# Shaping a minibinder against an actinomycete ankyrin repeat protein

A helical aspartate, with another aspartate and a glutamate nearby, gave this binding site a distinctly acidic patch. The target was an ankyrin repeat domain-containing protein from Actinomycetes (possibly just one domain of it), and the binder was a helical miniprotein of 92 residues. Every structure and verdict below came from computation, and no affinity was measured.

Target sequence: MNSDLSPTHSAVELGNLVELHRLLLAGADVHEEHDGLTLLHAAVDAEIDSHTQTGKPLHVDATALLLAHGADPQRKSGGGSGVSAHHMAFVSGHWLACALFEAWTARSQSGS

Starting binder: MSRLEKFKEYLEILARIVAKKDGEEAELERQMIRRILRAIRMHENPIDIVERGLEVVDEFEKKGKSKLFIIVKEILKELLEEVKKEAEKAAQ

The predicted pose of the binder on its target:
């Protein structure tokens, strides 16, 4: 149930980026899962859902913050048995998150 | 286009339509659609996707009533039979 969300997952769901940042700086696990969702999966889901429901422009606010805190877009959900947040973004049509993840990954692989 | 991909597109259209509606029934419909779309986006195995979708509809039927729950449930039941048949053919 969404009402039982951890503090970090709740911050992602509500779009409370200040609180999310504060929790992660305080040592919250950036790889935490709730209902088989990492924080990055939860961010992609919330971003595409908000865009679909409201028509507001697609954005990567929570997604980008999580990357800055060490979230891995290739990390698979469900303890490794699921899909990555990058995969989820792709099948969701969240093109901006895909572009961000691709650029992020390319810099990591080519940085040296 | 696969039947599951067509279902995903159908749900995306429904999400936009229901987003314009007011009331508790519409809110439950939006939440159900979001949860099923999440299942489609989070899983690769079609059987897992459809079984999770049926679980989601069952959960929302306990919270309220909507003709949309019935329609979506029937579509998912048909999809389950189709994806099971495809899995059997692939295993031969």
């Amino acid at each position: 149930m969404n009402s039982d969300l951890s503090p970090t997952h709740s911050a992602v769901e509500l779009g409370n980026l200040v609180e999310l940042h504060r929790l992660l700086l305080a040592g919250a696990d950036v790889h935490e899962e709730h209902d088989g969702l990492t924080l990055l999966h939860a961010a992609v889901d919330a971003e595409i859902d908000s865009h679909t429901q409201t028509g507001k422009p697609l954005h990567v606010d929570a997604t980008a913050l999580l990357l800055a805190h060490g979230a891995d877009p290739q990390r698979k959900s469900g303890g490794g048995s699921g899909v990555s947040a990058h995969h989820m973004a792709f099948v969701s049509g969240h093109w901006l998150a895909c572009a961000l993840f691709e650029a992020w990954t390319a810099r990591s692989q080519s940085g040296s | 286009m696969s039947r599951l991909e067509k279902f995903k597109e159908y749900l995306e259209i429904l999400a936009r339509i229901v987003a314009k509606k007011d009331g508790e029934e519409a809110e439950l419909e939006r939440q159900m659609i979001r949860r099923i779309l999440r299942a489609i986006r989070m899983h690769e195995n079609p059987i897992d996707i459809v079984e999770r979708g049926l679980e989601v509809v069952d959960e929302f039927e306990k919270k309220g009533k909507s003709k949309l729950f019935i329609i979506v449930k029937e579509i998912l039941k048909e999809l389950l039979e189709e994806v099971k048949k495809e899995a059997e053919k692939a295993a031969q």

That aspartate was the target's Asp45, and its acidic companions were Asp49 and Glu13. All substitutions were made in the binder, each time on the best design so far, which I call the template.

## Mutant 1

The binder was changed by arginine 41 to methionine and histidine 43 to tyrosine. Arg41, in the second helix, had rested against target Val91 and Ser92 and hydrogen-bonded to the serine, while His43, in a loop, only grazed target Val83. What followed was a predicted enhancement of binding, so this became the template.

Met41 lay against target Ile48, Met88 and Ser92. Tyr43 found no stable partner, and binder Lys8 lost its hydrogen bond to the target's Val91 backbone. A nonpolar chain probably suited this greasy patch, though the pairing left the credit uncertain.

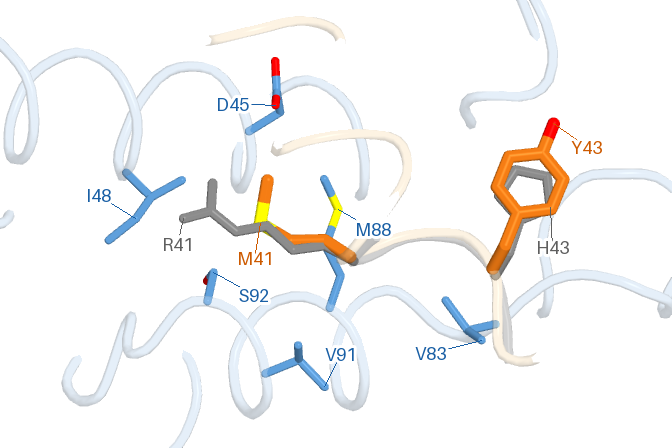
Arginine 41 to methionine and histidine 43 to tyrosine near target Ile48, Val83, Met88 and Ser92, with old side chains gray, new ones orange and target residues blue. These views use one predicted model apiece and draw its polar contacts as dashes; the description keeps to bonds found in a majority of the models.

## Mutant 2

Next came glutamate 12 to proline and arginine 34 to lysine. Glu12, in the first helix, had brushed target Thr52, and Arg34, in the second, had formed salt bridges with target Glu13, Asp45 and Asp49. I'd call the pair a heavy loser for predicted binding.

No reliable pose emerged. Proline tends to break helices, and lysine cannot spread hydrogen bonds as widely as arginine, so either could have been responsible.

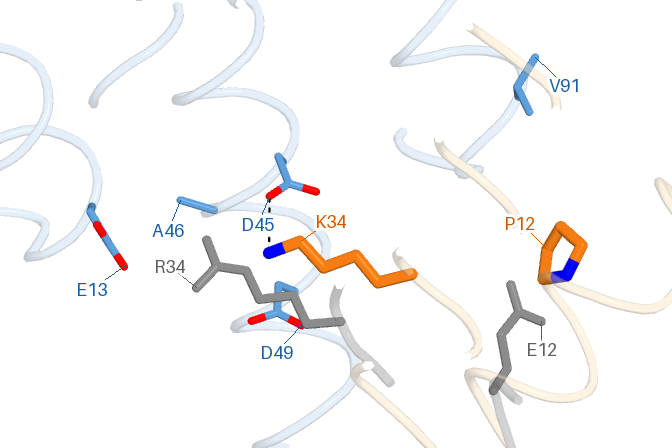
Arginine 34 to lysine and glutamate 12 to proline, with target Glu13, Asp45, Asp49 and Val91.

## Mutant 3

This mutant combined lysine 8 to tyrosine with glutamate 44 to valine. Lys8, in the first helix, had only skimmed target Val91, and the loop residue Glu44 had leaned on target Val83. Upon these substitutions, the complex was predicted to form far less readily.

The binder could not be placed with confidence. A short, branched valine may have suited the loop poorly, but its effect was inseparable from the tyrosine's.

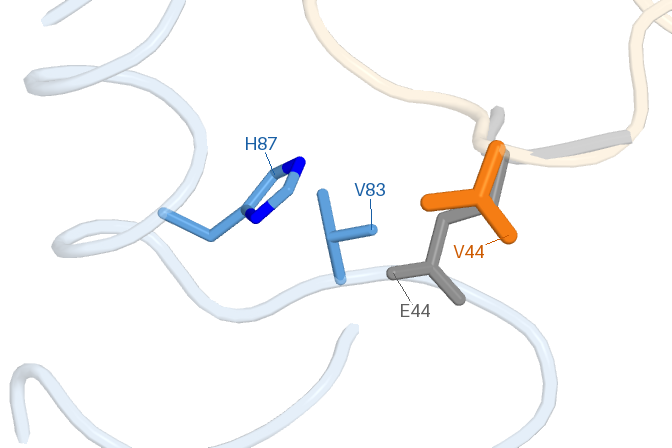
Glutamate 44 to valine, laid onto the template's pose, beside target Val83 and His87.

## Mutant 4

The only substitution was arginine 30 to histidine, at a second-helix position that had made glancing contact with target Gln53. Computed binding was severely impaired.

No dependable pose remained, and so light a contact did not explain why. Perhaps the positive charge had helped near the acidic patch.

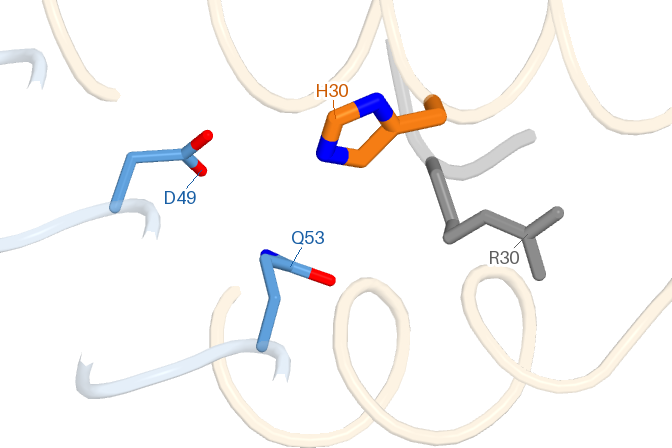
Arginine 30 to histidine near target Asp49 and Gln53.

## Mutant 5

Arginine 30 to phenylalanine was paired with arginine 34 to phenylalanine, replacing the residue beside target Gln53 and the one bridging the target's acids. I'd rate this a major loser for modelled binding.

The docking was uncertain. Phenyl rings offer carboxylates neither a positive charge nor a hydrogen bond donor, which plausibly left the acids unpartnered.

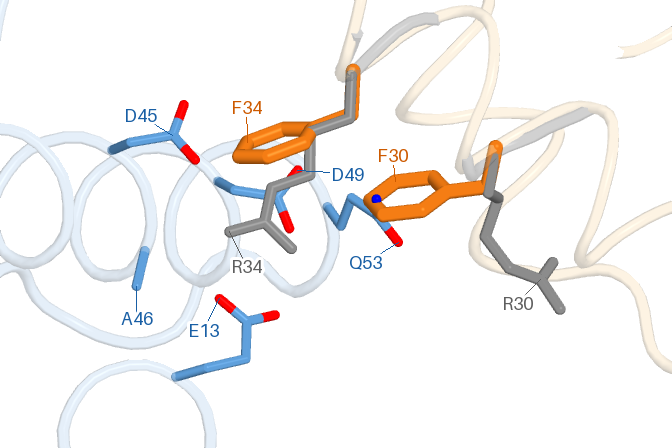
Arginines 30 and 34 to phenylalanine, laid onto the template's pose, with target Glu13, Asp45, Asp49 and Gln53.

## Mutant 6

Methionine 42 to glutamine altered a second-helix residue that had nestled against target Leu37, His41 and Met88. With it, the modelled complex formed much less readily.

There was no trustworthy pose. Glutamine is about as long as methionine, so the likely trouble was its polar amide, which is costly to bury among largely nonpolar neighbours.

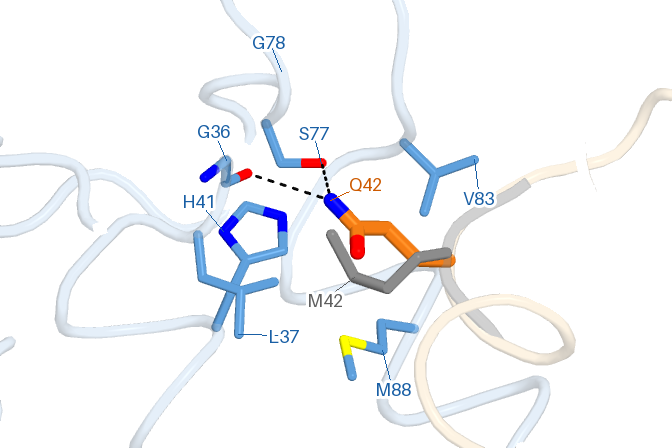
Methionine 42 to glutamine among target Leu37, His41, Val83 and Met88.

## Mutant 7

The binder received arginine 34 to lysine and methionine 42 to phenylalanine, at its contacts with the target's acids and with the hollow around target Leu37. What followed was a steep drop in predicted binding.

No convincing complex appeared. A rigid ring may have fitted the hollow less well than flexible methionine, although the lysine alone might have accounted for the loss.

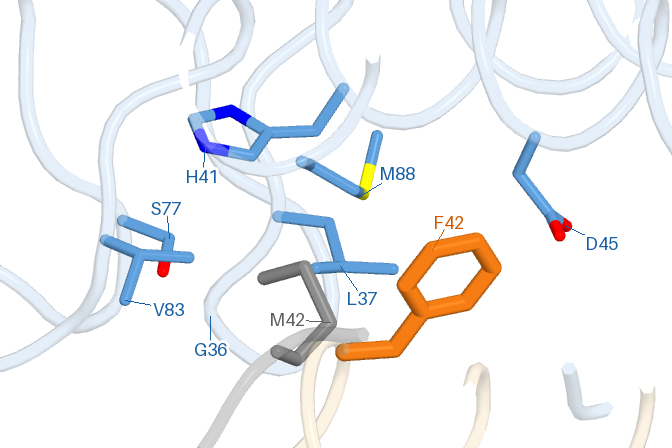
Methionine 42 to phenylalanine among target Leu37, His41, Asp45 and Met88.

## Mutant 8

Here arginine 30 to tyrosine accompanied methionine 42 to glutamine. The old residues had grazed target Gln53 and packed against target Leu37, His41 and Met88, respectively. I'd call this a loser for expected binding, by a wide margin.

The pose was unresolved. Gln42 had already done as much on its own, so little could be learned about Tyr30.

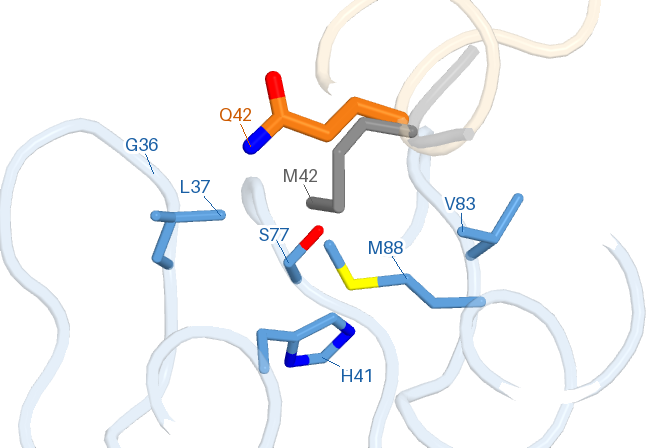
Methionine 42 to glutamine, laid onto the template's pose, with target Leu37, His41 and Met88.

## Mutant 9

Lysine 8 to methionine and arginine 34 to asparagine replaced a faint contact with target Val91 and the salt bridges to the acidic patch. Afterwards, the complex was computed to form far less readily.

No firm placement was found. Short, neutral asparagine seemed unlikely to span the acids, though Met8 was never tested alone.

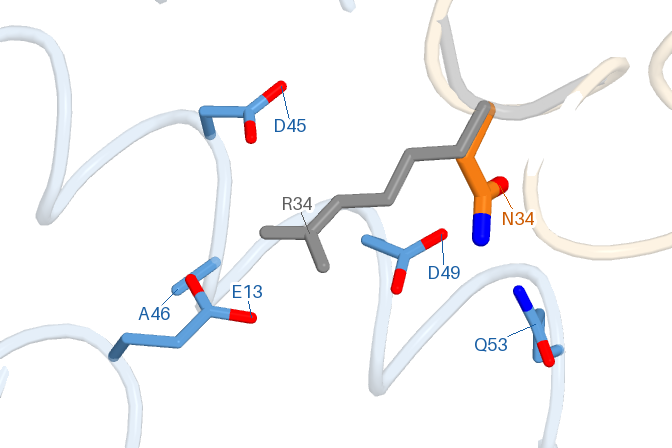
Arginine 34 to asparagine, laid onto the template's pose, facing target Glu13, Asp45 and Asp49.

## Mutant 10

The substitutions were arginine 34 to tyrosine, opposite the target's acids, and glutamate 44 to isoleucine, at the contact with target Val83. The predicted result was a large impairment of binding.

The binder's position was again doubtful. Tyrosine can donate a hydrogen bond but has no positive charge, and branched isoleucine may have added strain in the loop.

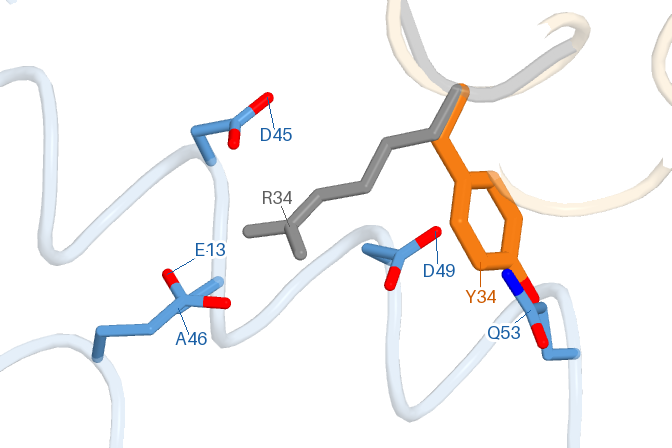
Arginine 34 to tyrosine, laid onto the template's pose, facing target Glu13, Asp45 and Asp49.

## Mutant 11

Methionine 41 to tyrosine changed the residue lying on target Ile48, Met88 and Ser92. I'd call it a winner for predicted binding, and it became the template.

Tyr41 kept those partners and added target Val91, while binder Lys8 regained its hydrogen bond to that valine's backbone. The broad ring probably covered the nonpolar surface more fully.

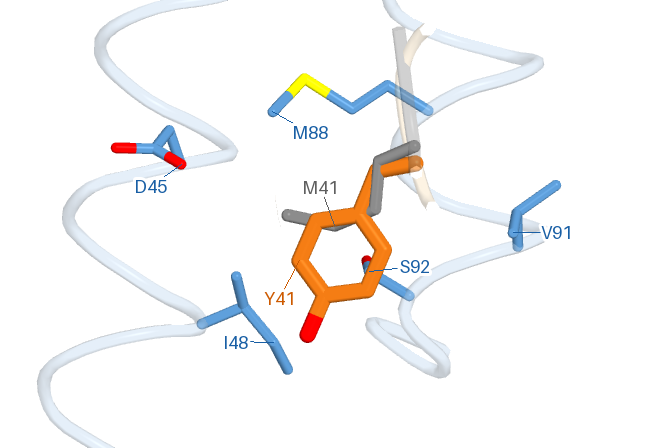
Methionine 41 to tyrosine against target Ile48, Met88, Val91 and Ser92.

## Mutant 12

Tyrosine 41 to arginine put the original residue in place of the ring covering target Ile48, Met88, Val91 and Ser92. Upon this substitution, the complex was expected to form much less readily.

Arg41 touched target Val91 and Ser92 and hydrogen-bonded to the serine, but missed Ile48 and Met88. Binder Glu12 also slipped off target Thr52, and binder Glu44 off target His87. Nonpolar coverage apparently mattered more here than that hydrogen bond.

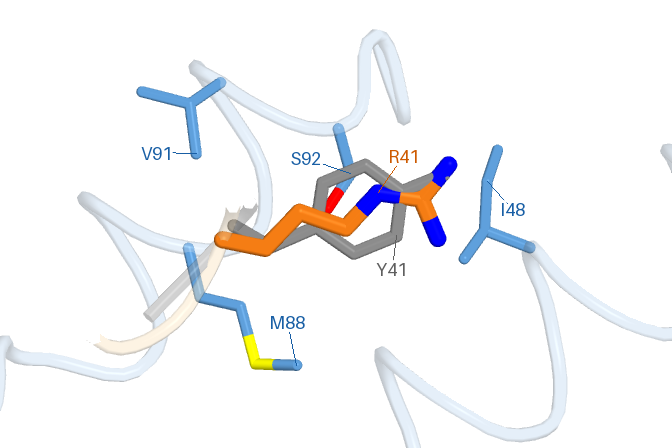
Tyrosine 41 to arginine with target Ile48, Met88, Val91 and Ser92.

## Mutant 13

The binder was changed by arginine 34 to lysine and tyrosine 43 to isoleucine. Arg34 had bridged the target's acids, and Tyr43 had just brushed target Gly80 and Ser81. Modelled binding suffered a major impairment.

This time a pose survived. Lys34 kept the salt bridge to target Glu13 and still lay against Asp49, but bridged neither aspartate. Ile43 had no lasting contact, and binder Glu44 lost target His87. Positive charge alone seemed insufficient at position 34, though the isoleucine may have contributed.

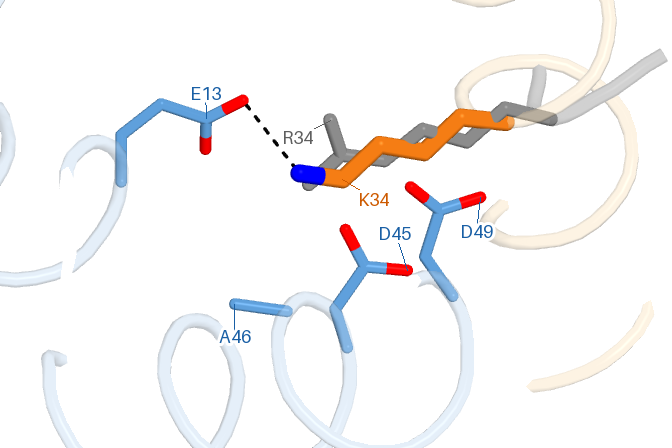
Arginine 34 to lysine with target Glu13, Asp45 and Asp49.

## Mutant 14

Arginine 38 to alanine came with methionine 42 to leucine. Arg38, in the second helix, had lain against target Leu37 and formed a salt bridge with Asp45. Met42 had filled its hollow and made a backbone hydrogen bond with target Ser81. I'd judge the pair a serious loser for computed binding.

No credible pose resulted. Alanine could not supply the salt bridge, and leucine's branching may have fitted poorly, but the effects were not separated.

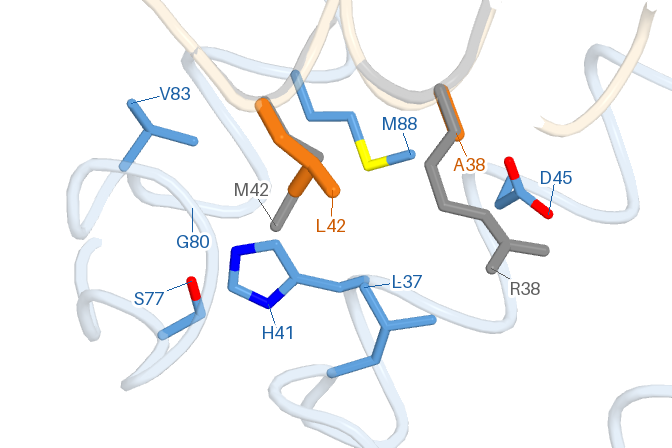
Methionine 42 to leucine and arginine 38 to alanine, laid onto the template's pose, with target Leu37, His41, Asp45 and Met88.

## Mutant 15

Tyrosine 41 to glutamine and tyrosine 43 to isoleucine replaced the ring on the target's Ile48 patch and the one skimming target Gly80 and Ser81. The predicted complex then formed far less readily.

Its arrangement was unclear. Polar glutamine presumably covered the patch badly, as arginine had, although Ile43 again confounded the comparison.

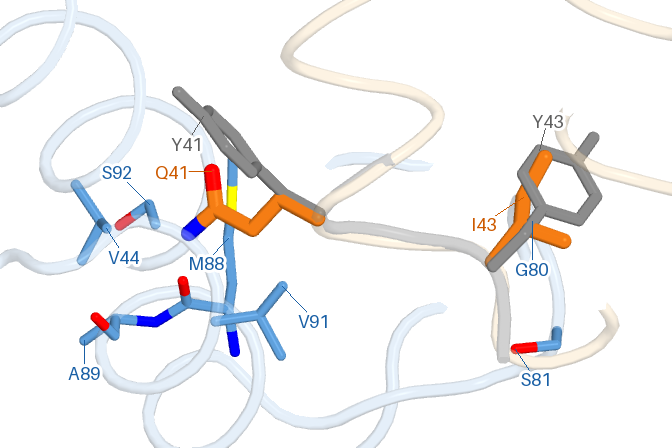
Tyrosine 41 to glutamine and tyrosine 43 to isoleucine, laid onto the template's pose, near target Gly80, Ser81, Met88 and Val91.

## Mutant 16

The first helix received glutamate 12 to glutamine and alanine 19 to histidine. Glu12 had rested on target Thr52, and Ala19 on target Gln53. What followed was an enhancement of predicted binding, and this mutant became the template.

Gln12 stayed on Thr52, while His19 hydrogen-bonded to Gln53 and packed against it and target Thr54. Binder Arg16 also gained hydrogen bonds to the backbone of target His51 and Gln53, plus contact with Thr54. Histidine's reach and the removal of a negative charge near an acidic surface could both have helped.

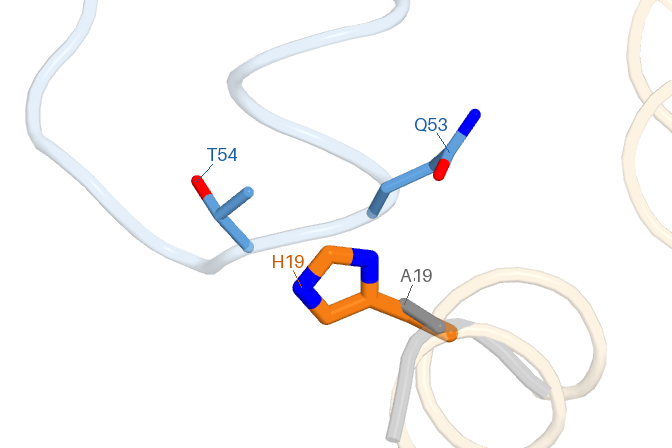
Alanine 19 to histidine beside target Gln53 and Thr54.

## Mutant 17

Aspartate 22 to glutamate, in a loop, was combined with lysine 89 to alanine, in the fourth helix. Neither old residue had held a contact with the target. I'd call these neutral for predicted binding, and the template stayed.

The new residues also made no steady contact, which probably explained the indifference.

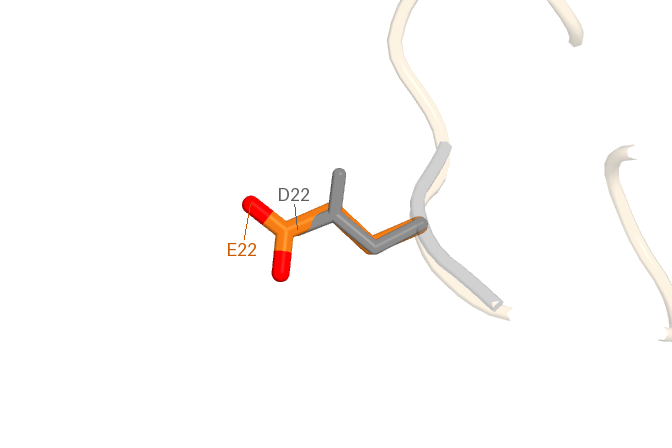
Aspartate 22 to glutamate, with no target residue close enough to draw.

## Mutant 18

Glycine 53 to alanine and isoleucine 70 to proline fell in the binder's third and fourth helices, both clear of the target. Upon these substitutions, the modelled complex formed about as readily, and neither was kept.

Neither newcomer engaged the target, though binder Arg38 lost its packing against target Asp45. A helical proline could still have harmed folding, which this outcome did not address.

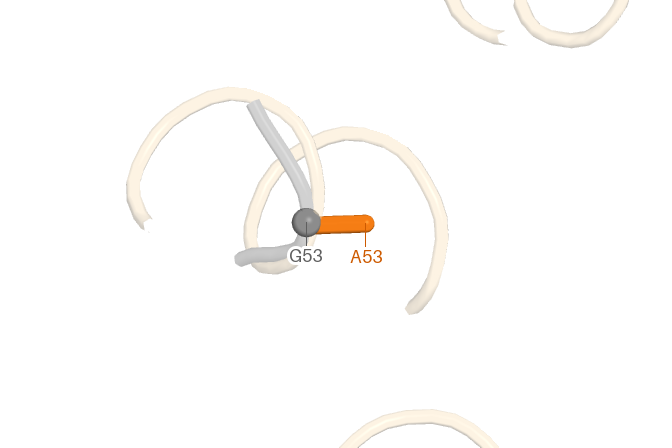
Glycine 53 to alanine, with no target residue within drawing range.

## Mutant 19

The binder's third helix was changed by valine 50 to alanine and glutamate 61 to methionine, neither position having had a stable target partner. There was no net effect on expected binding, so the template was retained.

Both remained out of the interface. Binder Tyr41 lost contact with target Ile48, evidently at little cost.

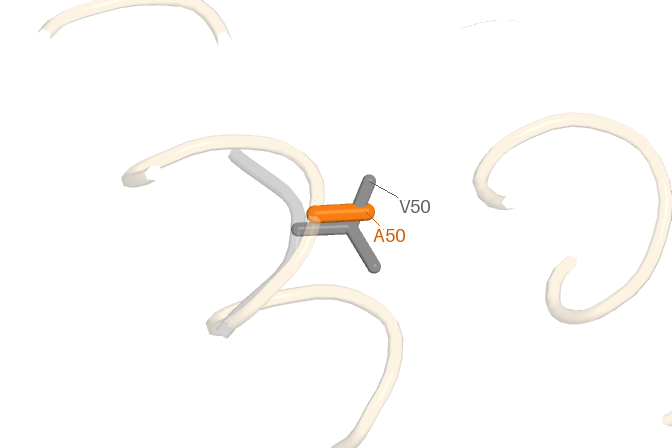
Valine 50 to alanine, with no target residue near enough to show.

## What the target wanted

The best design was mutant 16, predicted to bind far better than the start and with a confident interface. It carried Gln12, His19, Tyr41 and Tyr43.

Final binder: MSRLEKFKEYLQILARIVHKKDGEEAELERQMIRRILRAIYMYENPIDIVERGLEVVDEFEKKGKSKLFIIVKEILKELLEEVKKEAEKAAQ

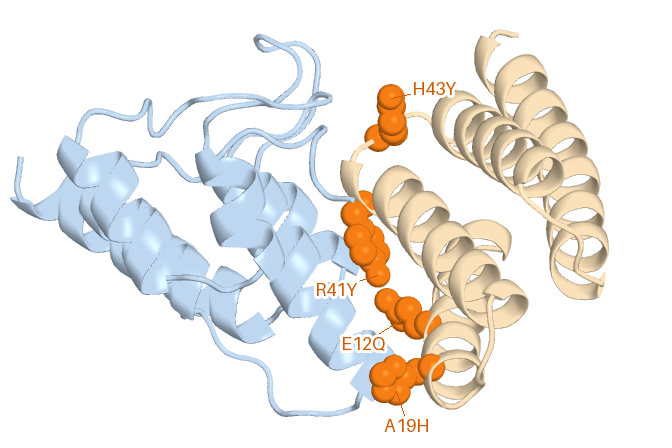
The whole final complex, with the target pale blue, the binder pale orange and side chains that differ from the start as orange spheres.

The predictions favored arginine at binder position 34, spanning target Glu13, Asp45 and Asp49, with binder Arg38 also pairing with Asp45. Neither was substituted alone, but every mutant lacking either fared much worse. Binder Arg30 was also worth keeping despite its slight contact.

Beside those charges, the models preferred nonpolar coverage: tyrosine over methionine or arginine at binder position 41, against target Ile48, Met88, Val91 and Ser92, and flexible methionine at position 42, against target Leu37, His41 and Met88.

At the rim, they favored polar residues on the binder's first helix, with Gln12, Arg16 and His19 along target His51 to Thr54 and Lys8 at the target's Val91 backbone. Binder Glu44 sat against target Val83 and His87, and substitutions away from the interface gained nothing. The things to avoid, on these predictions, were polar replacements at binder positions 41 and 42 and any loss of the arginines around the acidic patch, even to lysine.